Scientist: How does a binder grip a surface where nonpolar patches sit among acidic and basic side chains? That is the problem at this site on a CopY family transcriptional repressor from Pseudomonadota. Our binder is a nanobody, and both chains are numbered sequentially.

Target: MADTPQPSEAELELLKILWRDGPASAREIQARLPEGLAWAASTTRTVLERMRAKGLLNREEVHGVAVYAAAAGKTQVLGGVLRRLVRGVLEVDGPLPASAFSGSQVLNEAELEELTAVLNADLEKDR

Starting nanobody: QVQLVESGGGLVQAGGSLRLSCAASGYIDGIYYMGWYRQAPGKERELVAGIMIGDGSTYYADSVKGRFTISRDNAKNTVYLQMNSLKPEDTAVYYCAAREYGEAFRTYWGQGTQVTVSS

Modelled complex:
């Protein structure tokens, strides 16, 4: 968690595509961009390479085509983002119930339980 | 140009196991990745497990790590998903997918196989 680079909002959208769909080329990722990120293809390639360079993605060459995969799992990355929000912005002290995150279109029940446990363990170590 | 046929789905009790198979046929030289995806009623399709054809690197959804294993038999162009310690939330239609590199790259999907895990 502390070792995972923090993604920007745009970078998080690309990670969501990769978590959902698995490894993909820049062109595949471009085709799946959400409406608010209607970037040119050159922009997508630049962002992906920057994410790889800072450790958010791994890259493999397949017949001259770069294929990208998320370097860390969903709960690891989202846990870091949520911890910053919970502790830094909302100033919540103490454990969070799993129900605080219900209704997610990104996380299933098992992932929510794991995320909640990680966050609460992190908060307990704050001394 | 690529056809994918899933098999091995069915009804199983919680805690049980199933093994799914996906046989690829047609023009498969350009396939660089195969994976299993699932879609439960009212939910979006999600990655379960994937494997890169080149170096054999595997990828798993957090929810299935330690329980599911993807593997490949190169001689038969077949990918397997071994599903252990099944839970009711694993109930879904499971789809095999294959991704092709190249100028007109595309994703091929199988017809899907139902997995139902009863409590």
């Amino acid at each position: 968690m502390a070792d995972t680079p923090q993604p920007s909002e745009a970078e998080l959208e690309l990670l969501k595509i990769l978590w959902r769909d698995g490894p993909a080329s820049a062109r595949e990722i471009q085709a799946r961009l959400p409406e608010g990120l209607a970037w040119a293809a050159s922009t997508t390639r630049t962002v992906l390479e920057r994410m790889r360079a800072k450790g958010l993605l791994n890259r493999e060459e397949v017949h001259g085509v770069a294929v990208y995969a998320a370097a860390a799992g969903k709960t690891q990355v989202l846990g870091g983002v949520l911890r910053r929000l919970v502790r830094g912005v909302l100033e919540v002290d103490g454990p969070l119930p799993a129900s605080a995150f219900s209704g997610s279109q990104v996380l299933n029940e098992a992932e929510l339980e794991e995320l909640t446990a990680v966050l609460n363990a992190d908060l307990e170590k704050d001394r | 140009q690529v056809q994918l046929v899933e098999s091995g789905g069915g009804l199983v009790q919680a805690g049980g196991s199933l093994r799914l198979s996906c046989a690829a046929s047609g023009y498969i030289d350009g396939i660089y990745y195969m994976g299993w995806y699932r879609q439960a009623p009212g939910k979006e399709r999600e990655l379960v497990a994937g494997i890169m054809i080149g170096d054999g690197s595997t990828y798993y959804a957090d929810s299935v790590k330690g329980r599911f294993t993807i593997s490949r038999d190169n001689a038969k162009n077949t990918v397997y998903l071994q599903m252990n310690s099944l839970k009711p939330e694993d109930t879904a239609v499971y789809y095999c997918a294959a991704r092709e590199y190249g100028e007109a790259f595309r994703t091929y999907w199988g017809q899907g196989t139902q997995v139902t895990v009863s409590s």

Colleague: No design here has been made or assayed, so all structures and binding effects are predictions. At the start, the binder's Tyr33, Met52 and Tyr59 gather around the target's Pro23, and its Tyr32 lies against Val62 and Val67. Target charges nearby include Glu28, Arg32 and Glu60.

Scientist: What does Tyr33Arg do in CDR1?

Colleague: It underperforms badly in silico. Tyr33 rests on the target's Pro23, whereas the arginine variant has no reliable pose. A flexible, charged chain probably substitutes poorly for a ring against proline.

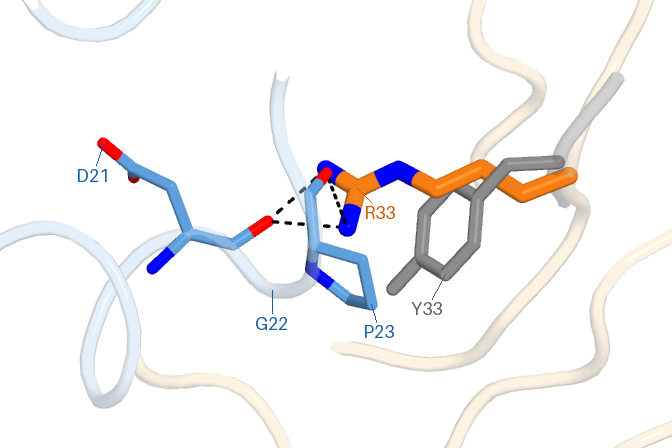
Tyr33Arg near the target's Asp21, Gly22 and Pro23, with the old side chain gray, the new one orange and target residues blue. Throughout, dashed lines are the polar contacts of just the one model drawn; a bond that most other predictions lack is treated as absent in the text.

Scientist: And Tyr32Val, Tyr59Asp and Tyr101Lys, one in each CDR?

Colleague: Predicted binding is far weaker. Tyr32 also hydrogen-bonds to the target's Glu28, Tyr59 covers Pro23 and Ala69, and Tyr101 meets His63. With all these rings gone, no trustworthy pose emerges, and no single replacement can be blamed.

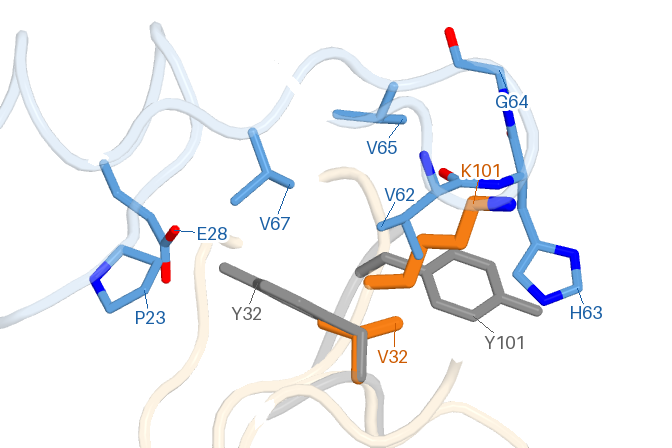
Tyr32Val and Tyr101Lys overlaid on the earlier pose, near the target's Glu28, Val62, His63 and Val67.

Scientist: Suppose the replacements are nonpolar, Tyr33Leu with Tyr101Met?

Colleague: The pair is predicted to be deleterious, and the binder's placement becomes uncertain. Hydrophobicity alone may not replace the rings against the target's Pro23 and His63.

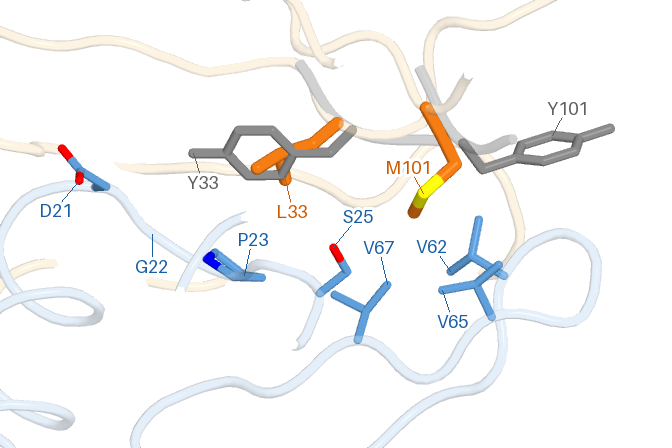
Tyr33Leu and Tyr101Met near the target's Pro23, Val62 and Val65.

Scientist: What about another ring, Tyr33His?

Colleague: It is predicted to impair binding, again without a dependable pose. Histidine is smaller and more polar, so it may cover the target's Pro23 less well. The starting nanobody remains the working design.

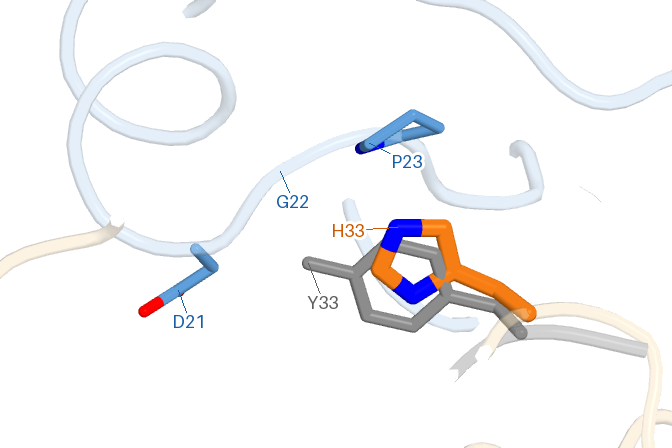
Tyr33His beside the target's Asp21, Gly22 and Pro23.

Scientist: In CDR3, how does Arg99Lys fare?

Colleague: It outperforms the start in silico and joins the working design. Lysine keeps arginine's hydrogen bonds to the backbone of the target's Asp21 and Pro23, but gives up the one to Gly22 and the packing against Asp21. It still sits near the like-charged Arg32. The binder's Tyr101 now reaches Val62, so the slimmer chain may let the loop settle better.

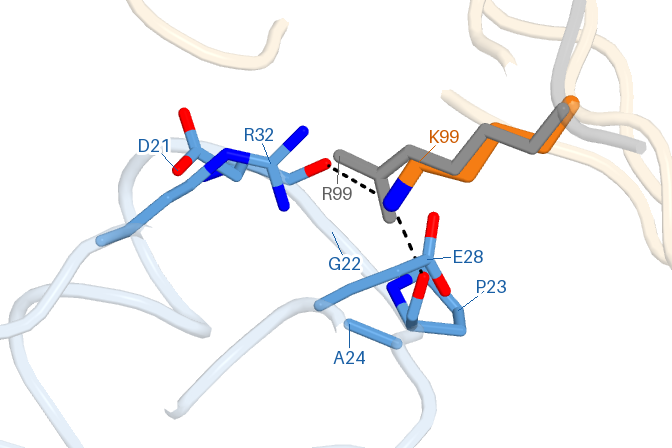
Arg99Lys among the target's Asp21, Pro23, Glu28 and Arg32.

Scientist: What happens with Tyr59Phe in CDR2?

Colleague: It is predicted to be neutral and is not kept. Phenylalanine covers the target's Pro23 and Ala69 as tyrosine does, suggesting that the hydroxyl adds little.

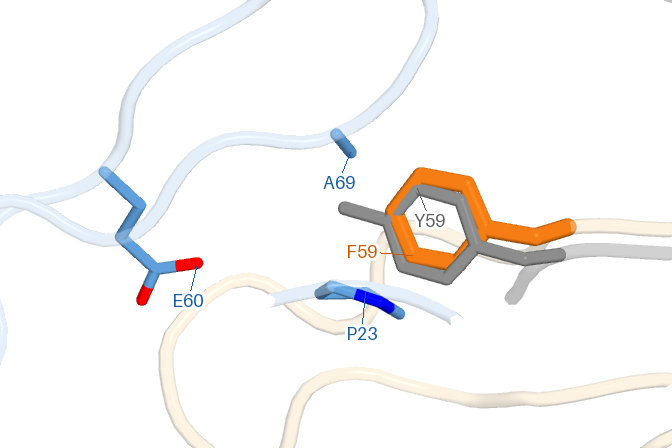
Tyr59Phe with the target's Pro23, Glu60 and Ala69.

Scientist: And Lys99Ile?

Colleague: Predicted binding is much weaker, and no convincing pose remains. Isoleucine's side chain cannot donate hydrogen bonds to the target's backbone, as lysine and arginine can, which probably explains the loss.

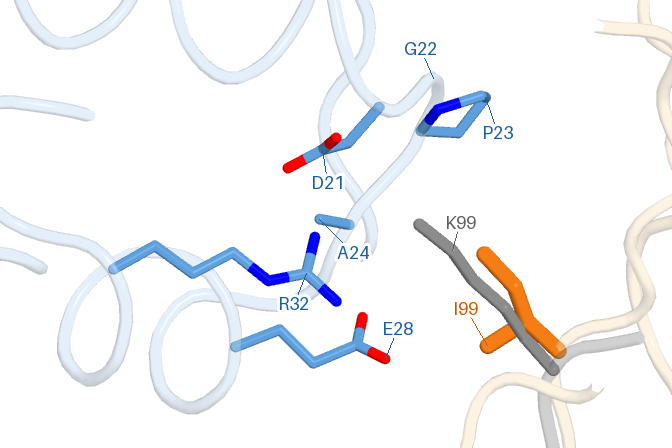
Lys99Ile near the target's Asp21, Pro23 and Glu28.

Scientist: Take Asp55Lys in CDR2 with Gly102Trp in CDR3.

Colleague: Together they are predicted to improve binding, and both carry forward. Asp55 puts a negative charge beside the target's Glu60, while Lys55 lies against that glutamate. Position 102 makes no lasting contact either way. Relief of repulsion is plausible, though neither replacement is isolated. In this working design, the binder's Lys99 forms a salt bridge with Glu28, and its Tyr101 hydrogen-bonds to His63.

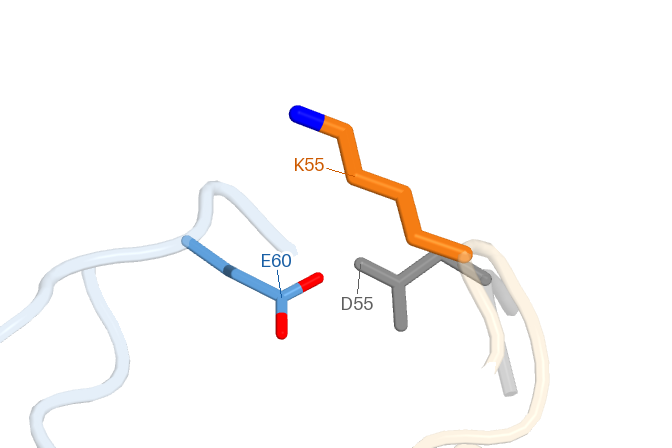
Asp55Lys beside the target's Glu60.

Scientist: How about Tyr33Phe, Lys99Ile and Tyr101Ala in one step?

Colleague: That variant underperforms by a wide margin in silico. It has no credible pose, and lacks the side chains that bond to the target's Glu28 and His63. Lys99Ile is heavily penalized even alone, so this says little about the others.

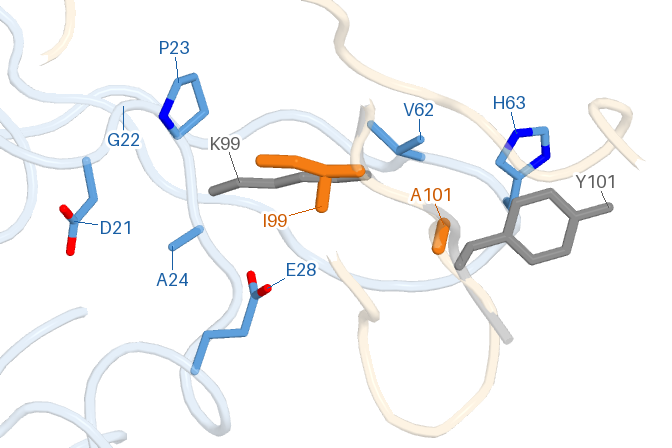
Lys99Ile and Tyr101Ala near the target's Pro23, Glu28, Val62 and His63.

Scientist: Does Glu103Gln in CDR3 matter?

Colleague: Predicted binding is essentially unchanged, so it is set aside. Neither side chain engages the target consistently here, which may be why the charge makes little difference.

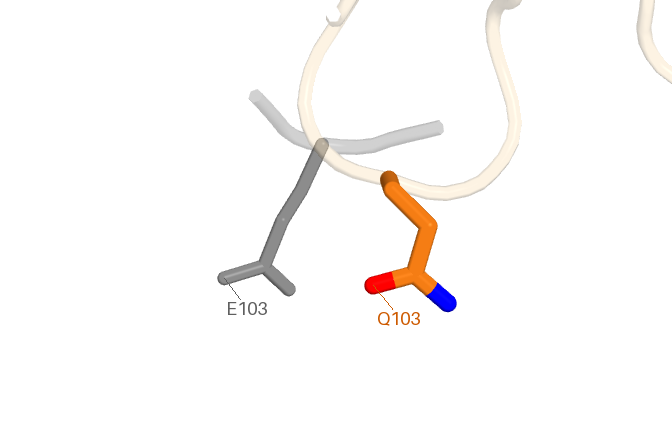
Glu103Gln, with the old binder overlaid on the new pose and no target residue close enough to draw.

Scientist: And Tyr59Phe in the present working design?

Colleague: Again it is predicted to be neutral. The ring stays on the target's Pro23 and Ala69, although the framework's Asp62 stops packing against the target's Thr75. Tyrosine stays.

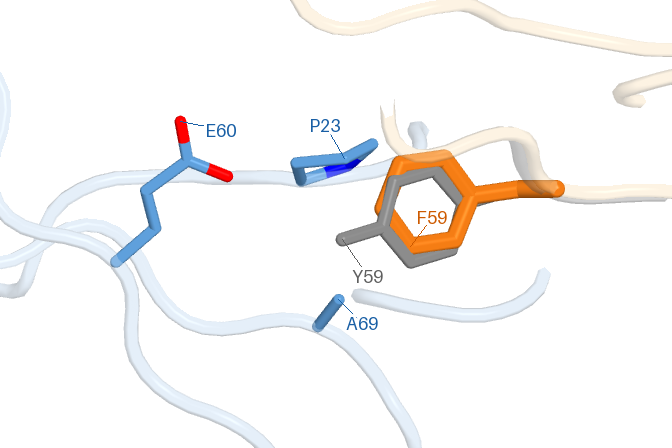
Tyr59Phe near the target's Pro23, Glu60 and Ala69.

Scientist: What about Gly54Lys in CDR2, with Glu103Gln and Thr107Glu in CDR3?

Colleague: The combination is predicted to be beneficial and becomes the working design. Thr107 only grazes the target's Glu28, whereas Glu107 forms a salt bridge with Arg32. Lys54 brushes Glu60, where glycine has no steady contact, and Gln103 stays unengaged. The binder's Phe105 leaves Glu28, and its Asp62 loses packing on Thr75. Charge pairing is a likely reason, but the credit belongs to the set.

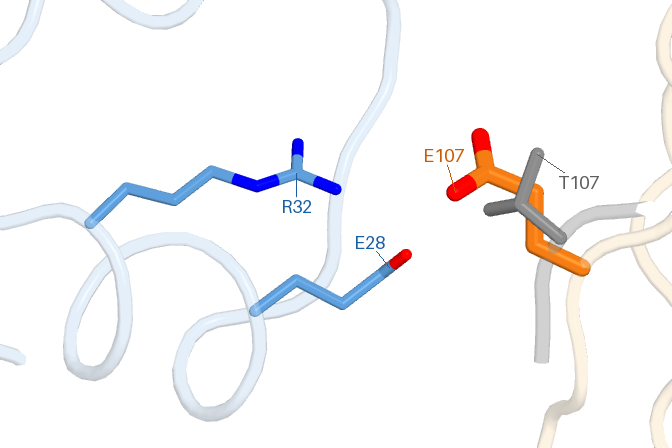
Thr107Glu with the target's Glu28 and Arg32.

Scientist: What do Tyr101Leu and Phe105Leu do in CDR3?

Colleague: They are predicted to impair binding. Leu101 still touches the target's Val62 and His63 and adds Val65, but loses the hydrogen bond to His63. Phe105 lies on Val62 and Val65, while Leu105 shifts to Glu28 and Ala31. The binder's Lys99 also trades its Glu28 salt bridge for a bond to Asp21's backbone. Gains elsewhere apparently do not compensate.

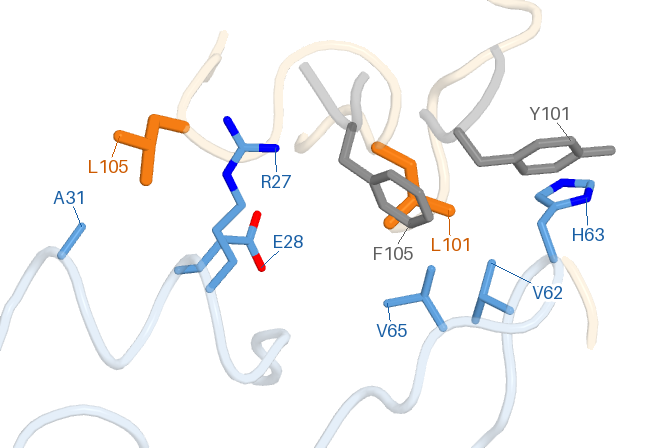
Tyr101Leu and Phe105Leu among the target's Glu28, Ala31, Val62, His63 and Val65.

Scientist: And Tyr33Phe with Ala104Pro in CDR3?

Colleague: Predicted binding is weaker. Phe33 keeps the contact with the target's Pro23, and position 104 has no stable contact before or after. The binder's Lys99 again loses its salt bridge. Proline may constrain the loop, or the missing hydroxyl may matter.

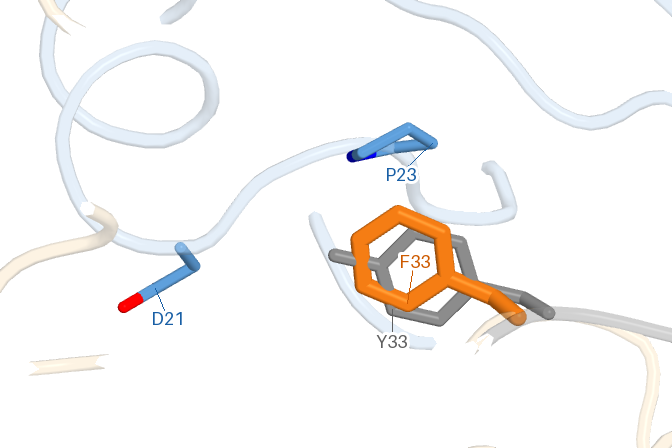
Tyr33Phe beside the target's Asp21 and Pro23.

Scientist: How do Tyr59Phe, Tyr101Ala and Ala104Pro fare together?

Colleague: They underperform the working design in silico. Phe59 holds its contacts and Pro104 makes no steady ones, but Ala101 meets only the target's Val65, giving up Val62 and His63. Despite new contacts elsewhere, the framework's Leu47 and Asp62 lose backbone bonds to the target's Arg20 and Lys74, respectively. Since Tyr59Phe alone looks neutral, the CDR3 replacements are the likelier cause.

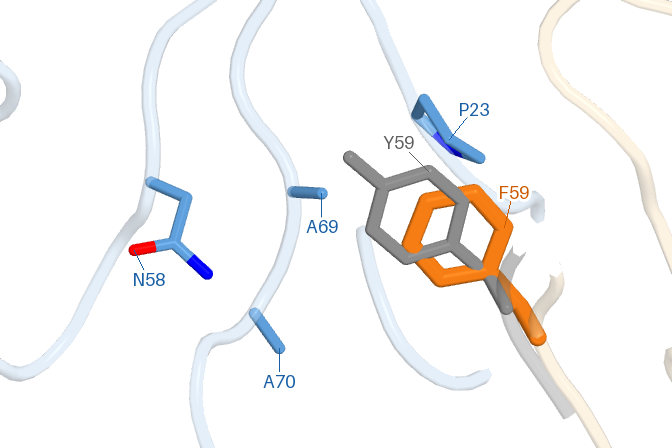
Tyr59Phe near the target's Pro23, Asn58 and Ala69.

Scientist: What of Tyr32Leu with Arg106Glu in CDR3?

Colleague: This step is predicted to be deleterious. Leu32 keeps the target's Val62 but exchanges Val67 for His63, while the binder's Tyr101 moves from Val62 and His63 to Ser25 and Val65. Position 106 has no consistent contact in either form. Tyr32 may help position Tyr101, though the charge reversal could contribute.

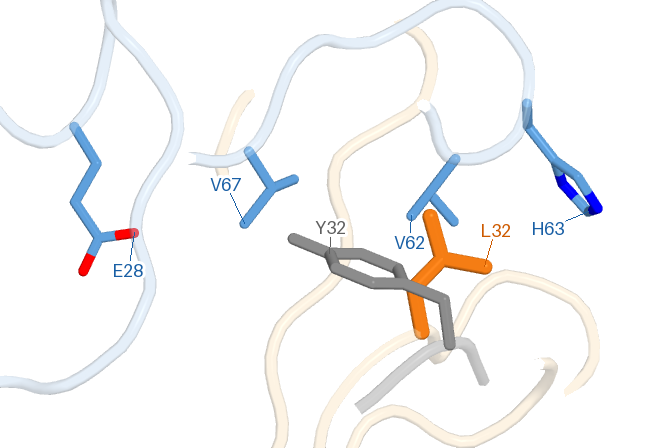
Tyr32Leu among the target's Val62, His63 and Val67.

Scientist: And Tyr33Met, Met52His in CDR2, and Tyr101Ser?

Colleague: They are predicted to impair binding severely, leaving the pose unresolved. The original residues cover the target's Pro23, Glu60, Val62, His63 and Val67, so much of the packing is probably disturbed at once.

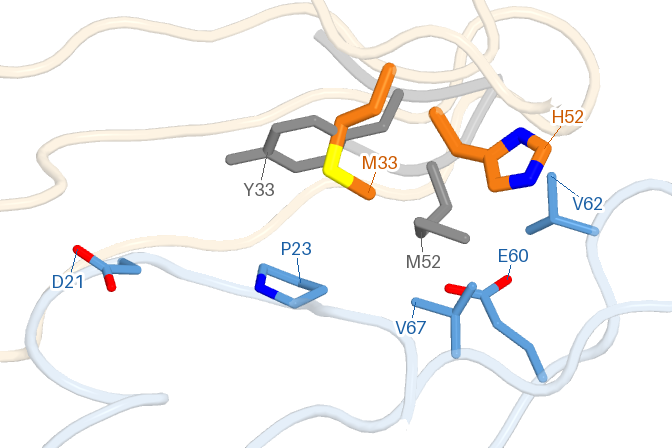
Tyr33Met and Met52His near the target's Pro23, Glu60 and Val67.

Scientist: Which design comes out best overall?

Colleague: The one carrying Gly54Lys, Asp55Lys, Arg99Lys, Gly102Trp, Glu103Gln and Thr107Glu. It far outperforms the start in silico, with moderate confidence in the modelled interface.

Final nanobody: QVQLVESGGGLVQAGGSLRLSCAASGYIDGIYYMGWYRQAPGKERELVAGIMIKKGSTYYADSVKGRFTISRDNAKNTVYLQMNSLKPEDTAVYYCAAKEYWQAFREYWGQGTQVTVSS

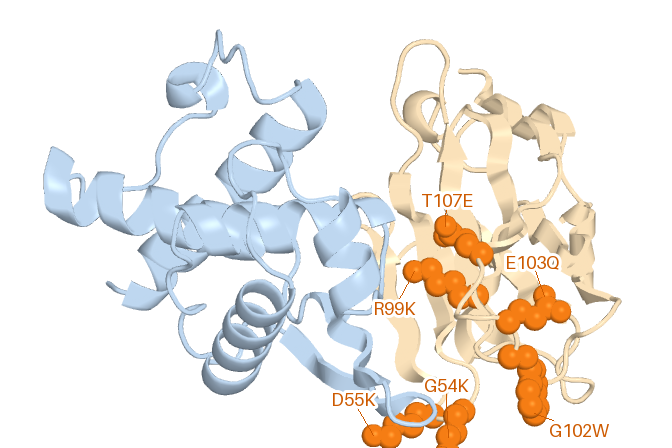
The whole final complex, with the target pale blue, the binder pale orange and side chains that differ from the start as orange spheres.

Scientist: So what does this target want from a binder?

Colleague: The predictions favor covering its Pro23 with the binder's Tyr33, Met52 and either tyrosine or phenylalanine at 59. They favor the rings of Tyr32, Tyr101 and Phe105 over its stretch from Val62 to Val67, although those positions change only in combinations. The framework's Tyr37, Leu47 and Asp62, never varied, add hydrogen bonds to the target's backbone.

Around that packing, they favor complementary charge: Lys99 toward the target's Glu28 and Pro23 backbone and, on evidence from grouped replacements, lysines at 54 and 55 near Glu60 and Glu107 against Arg32. They disfavor arginine or histidine at 33, isoleucine at 99, and combinations that remove Tyr101 or put proline at 104.